# Substitutions in a nanobody against barstar

Target, barstar (barnase inhibitor): MPADDQVDAVVDEVKARGAFPHVLDGSQVRDKVGALEAISAALSFPDYFGGNLDALYDCLRDLSWLQAGEHVLIWVGAEGLRAADPKAFSAIEGTLRDACEAANVARPLSVVFTD

Starting nanobody, numbered sequentially along the chain: EVQLLESGGGEVQPGGSLRLSCAASGFTFSDYSMSWYRQAPGKQREWVSTILIGGSTNYAESVKGRFTISRDNAKNTLYLQMSSLRAEDTAVYYCAASLVQYVGPRGPPESWMDYWGQGTLVTVKP

None of these binders was made or assayed, and all structures and binding effects are predictions.

## Candidate 1: S56R and T57D

S56R with T57D, both in CDR2, was superior by the score to the starting design and became the template. S56 had hydrogen-bonded to target E93 and R97. The longer arginine lay along that helix, forming a salt bridge with E93 and hydrogen bonds to S90, though it approached the like-charged R97. Binder T57 had only grazed the target, whereas D57 engaged R97 through a salt bridge and a backbone hydrogen bond. Charge pairing probably helped, but neither substitution was isolated.

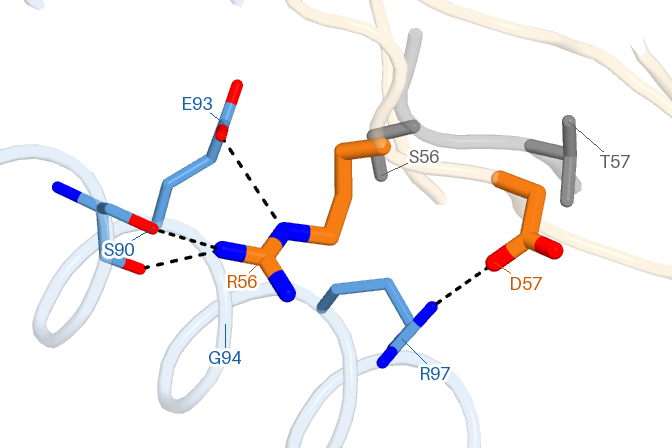
S56R and T57D beside target S90, E93, G94 and R97, with old side chains gray, new ones orange and target residues blue. These views use one predicted model apiece and draw its polar contacts as dashes; the text goes by what most predictions agree on, which may be fewer bonds.

## Candidate 2: I53Y and G104Q

I53Y with G104Q was far inferior by the score. In the template, I53 rested against target R82, and G104 in CDR3 skirted target C100, L109 and S110. The candidate could not be placed reliably, leaving no new contacts to interpret. The loop may have needed glycine's small size or backbone freedom.

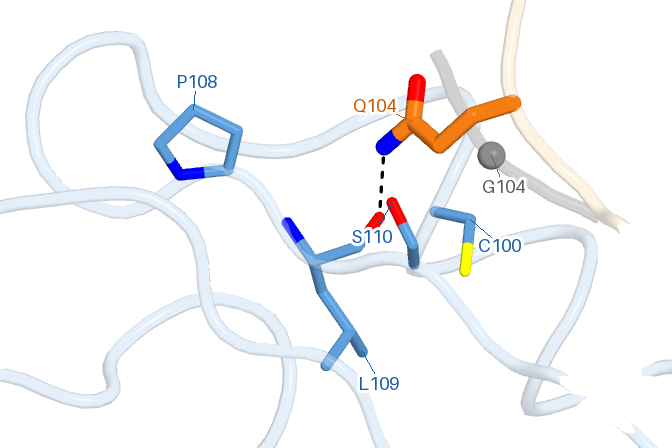
G104Q near target C100, P108, L109 and S110.

## Candidate 3: R56E and L99Q

By the score, R56E plus L99Q was much inferior to the template. E56 found a salt bridge with target R82 but put negative charge beside target E93, the arginine's former partner. Binder D57 lost its bonds to target R97, and binder I53 left target R82. Position 99 brushed target Q6 before and after, so the charge reversal seemed the likelier cause.

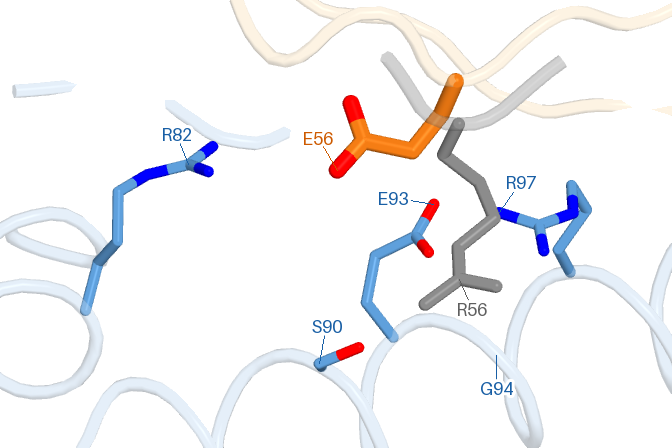
R56E among target R82, S90, E93 and R97.

## Candidate 4: D57Y and Q101D

Combining D57Y and Q101D gave a far inferior score. Tyrosine gave up the aspartate's bonds to target R97 and found no lasting partner. D101 kept the glutamine's backbone hydrogen bond with target F113, but stopped packing on it and sat near the acidic target E93. The binder shifted, plausibly because an attraction had gone and a repulsion had appeared.

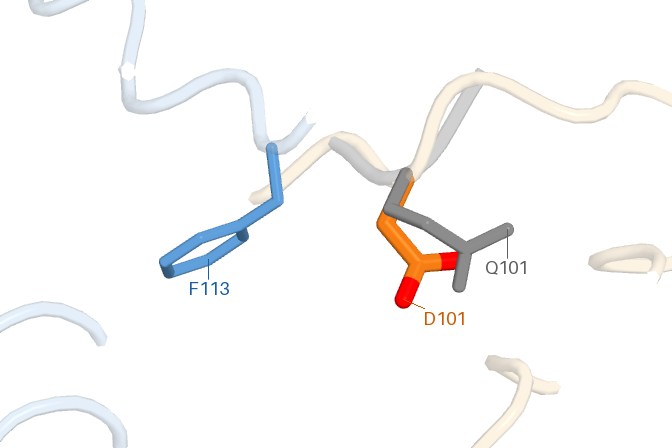
Q101D next to target F113.

## Candidate 5: L52G and R56Y

The candidate carrying L52G and R56Y proved greatly inferior by the score. Glycine removed the side chain that had covered target F113. Y56 leaned on target R97 without replacing the arginine's bonds to target S90 and E93, and binder D57 also lost its hold on R97. Both the nonpolar and the polar losses could have contributed.

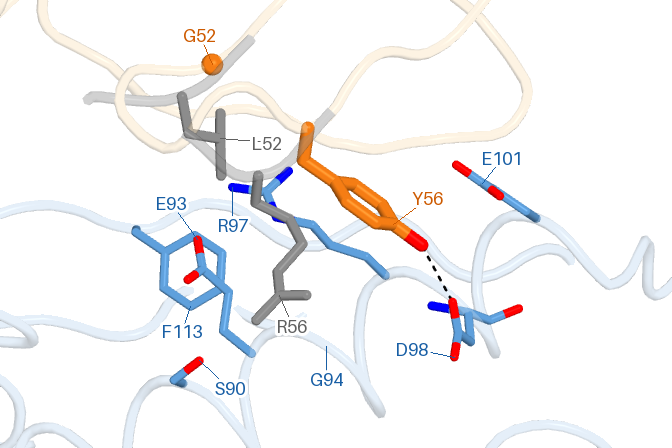
R56Y and L52G with target S90, E93, R97 and F113.

## Candidate 6: L52K and G104K

L52K and G104K together were far inferior by the score. The binder adopted another pose: position 52 left target F113 to hydrogen-bond with the backbone of target A41, and position 104 moved from near target S110 onto D25. The original site may have accommodated these long, charged side chains poorly.

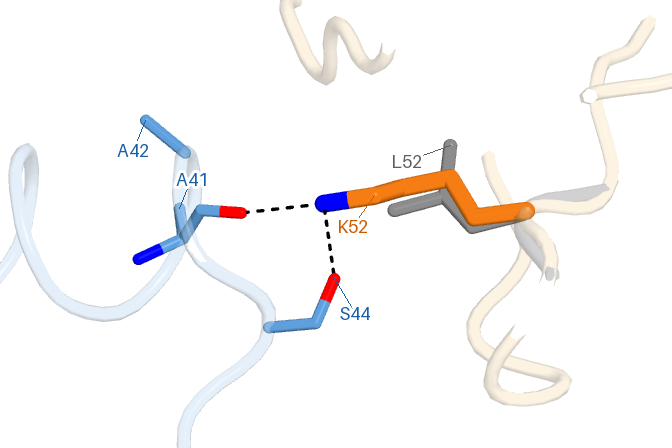
L52K near target A41, A42 and S44, with the old binder overlaid on the new pose.

## Candidate 7: R56W and P105L

R56W with P105L was far superior by the score and became the template, with D57 retained. Tryptophan surrendered the arginine's polar bonds but spread across target E93, L96, R97 and C100 on the helix and V111 and F113 on the strand. Its broad ring probably suited the largely nonpolar surface between them. L105 packed against target P108, which proline had only skimmed.

Elsewhere, binder Y102 switched its hydrogen bond from target S110 to E70 and gained packing on target V112, while the backbone of binder G107 bonded to target R17. Target R97 lost the packing from binder V103 and the backbone hydrogen bond from D57, whose salt bridge survived. The gain could be assigned only to the pair of substitutions.

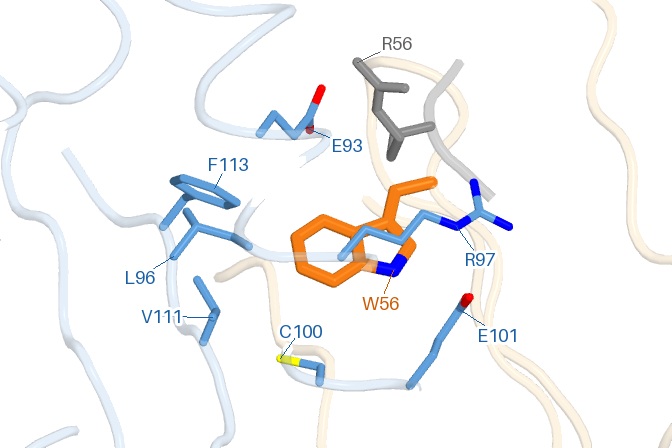
R56W against target E93, L96, R97, C100, V111 and F113.

## Candidate 8: L99K and V103L

Against the new template, L99K plus V103L was much inferior by the score. Position 99 remained peripheral. L103 kept valine's backbone hydrogen bond with target V111 and added packing on target L96, R97, V111 and F113, but binder W56 lost target L96 and C100. The larger leucine may have competed with tryptophan for the same surface.

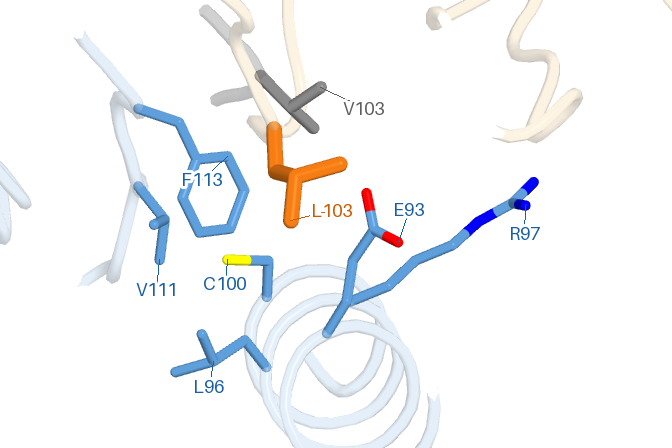
V103L among target L96, R97, C100, V111 and F113.

## Candidate 9: D31S and P109S

A far inferior score followed from D31S with P109S. Position 31, in CDR1, made no persistent target contact in either form. P109 had rested on target E13 and R17, whereas serine held neither, and the binder docked differently. Proline's rigid ring may have helped to shape CDR3.

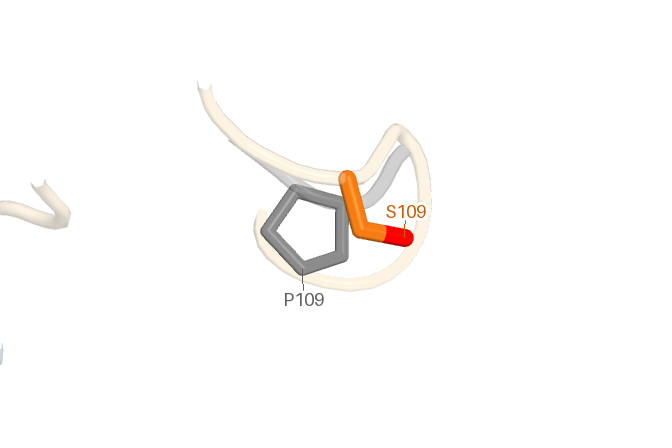
P109S, with the old binder overlaid on the new pose and no target residue near enough to draw.

## Candidate 10: D57I and R106L

D57I and R106L left the design greatly inferior by the score. Each removed a salt bridge, D57's with target R97 and R106's with target E70. I57 merely grazed target E101, while L106 still lay against target R17. Relieving the like-charge contact with R17 apparently did not repay the lost pairings.

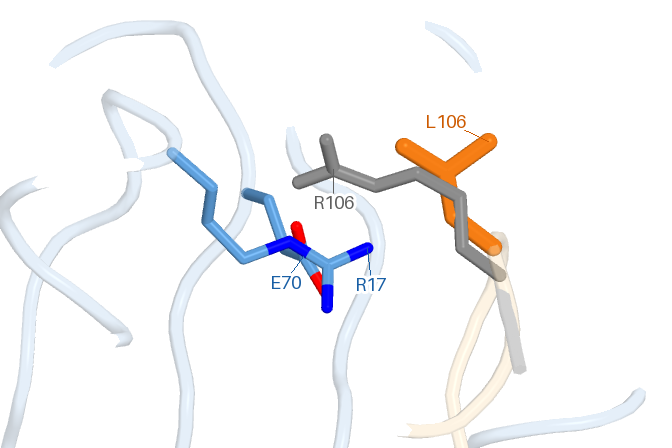
R106L with target R17 and E70.

## Candidate 11: V103A and P109A

The score placed V103A with P109A as far inferior. In a different pose, the backbone at binder position 103 paired with target F113 instead of V111, and A109 lost proline's contacts with target E13 and R17. The original side chains may have kept CDR3 aligned along the target strand.

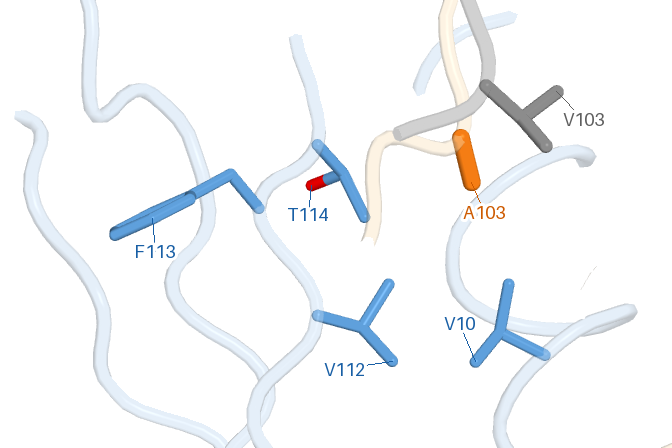
V103A near target V10, V112, F113 and T114, with the old binder overlaid on the new pose.

## Candidate 12: I53T and G104L

With I53T and G104L, the candidate was far inferior by the score. The template's I53 had packed on target R82 and its G104 had brushed target S110, but no dependable pose emerged for comparison. Every replacement of G104 had accompanied a changed or uncertain pose, suggesting a need for glycine, although each came with a second substitution.

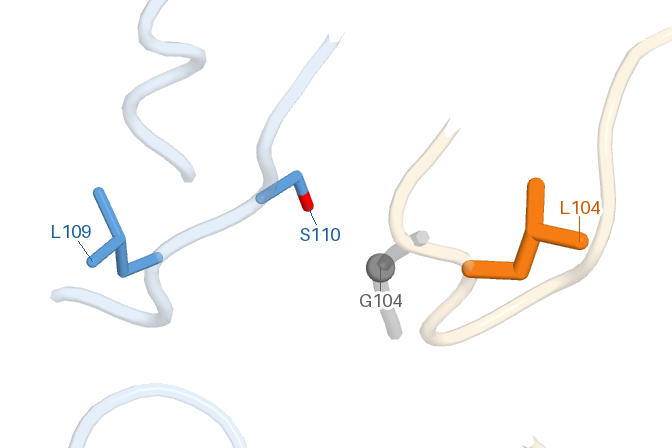
G104L beside target L109 and S110, with the variant overlaid on the template's pose.

## Candidate 13: R106W and W112H

R106W paired with W112H was much inferior by the score. W106 touched target E70 and P108 but could not form arginine's salt bridge. Binder W112 had covered target V10, E13 and V112, a patch that the smaller, more polar histidine scarcely reached. Binder L52 and W56 also lost packing, so the damage seemed to spread to CDR2.

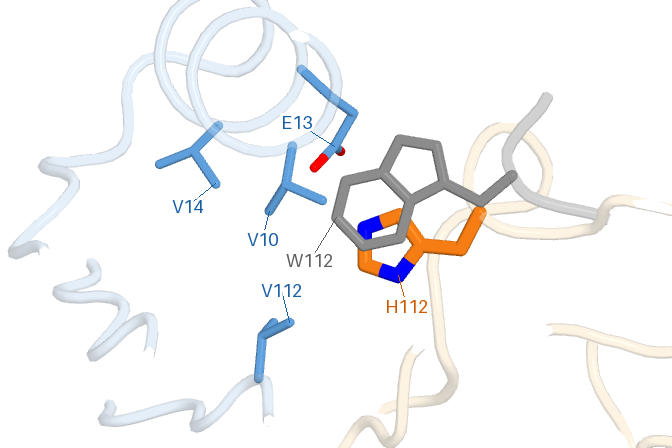
W112H facing target V10, E13, V14 and V112.

## Candidate 14: Y102P and L105P

Y102P with the reversion L105P was, by the score, far inferior. P102 lost tyrosine's hydrogen bond to target E70 and its packing on target S110 and V112. Position 105 moved from target P108 to C100 and E101 as the pose shifted, and binder W56 left target L96 and C100. Proline's restricted backbone probably fitted poorly at 102, between two residues paired with the target strand.

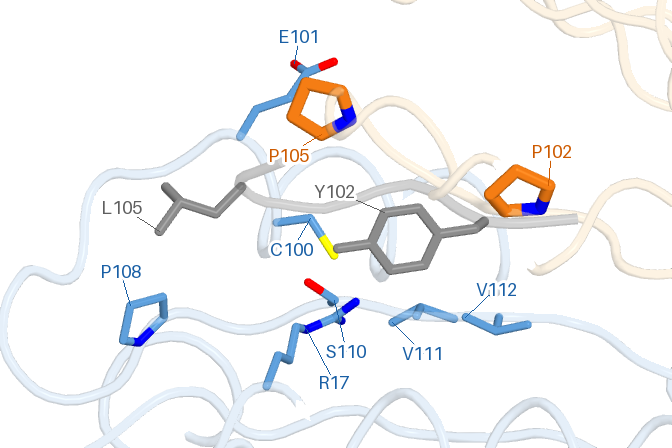
Y102P and L105P with target C100, E101, P108, S110 and V112.

## Candidate 15: I53D and Q101L

I53D plus Q101L was inferior by the score, though less severely than the other rejected candidates. Aspartate lost isoleucine's packing on target R82 and formed no stable salt bridge in its place. L101 preserved both of glutamine's contacts with target F113, the backbone hydrogen bond and the packing, making position 53 the likelier source of the decline.

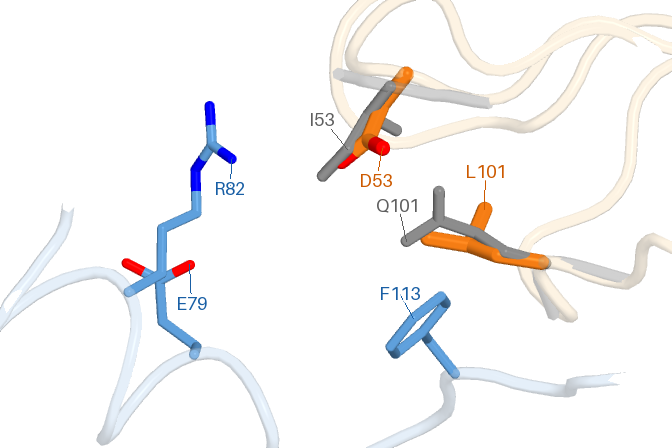
Q101L and I53D near target E79, R82 and F113.

## The final design

Candidate 7 was the best overall. It carried S56W, T57D and P105L relative to the start and was far superior to it by the score, with a confidently predicted interface.

Final sequence: EVQLLESGGGEVQPGGSLRLSCAASGFTFSDYSMSWYRQAPGKQREWVSTILIGGWDNYAESVKGRFTISRDNAKNTLYLQMSSLRAEDTAVYYCAASLVQYVGLRGPPESWMDYWGQGTLVTVKP

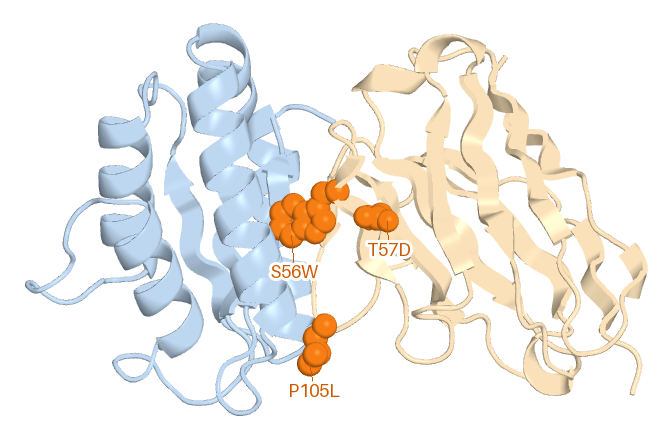
The final complex, with the target pale blue, the binder pale orange and side chains that differ from the start as orange spheres.

## What barstar wanted from a binder

In CDR2, the predictions favored tryptophan at 56 to span the target's helix and strand, aspartate at 57 opposite target R97, and aliphatic side chains at 52 and 53 against target F113 and R82.

In CDR3, they favored backbone pairing from 101 and 103 to target F113 and V111, with tyrosine at 102, a compact valine at 103 and glycine at 104. Further along, they favored leucine at 105 on target P108, arginine at 106 paired with target E70, and proline at 109 and tryptophan at 112 against the target helix bearing V10, E13 and R17.

The predictions disfavored acids near target E93, hydrophobic replacements for the salt bridges, crowding of binder W56, smaller side chains at packed positions and proline within the strand-pairing segment. Because substitutions always came in pairs, each single-position preference remained an inference.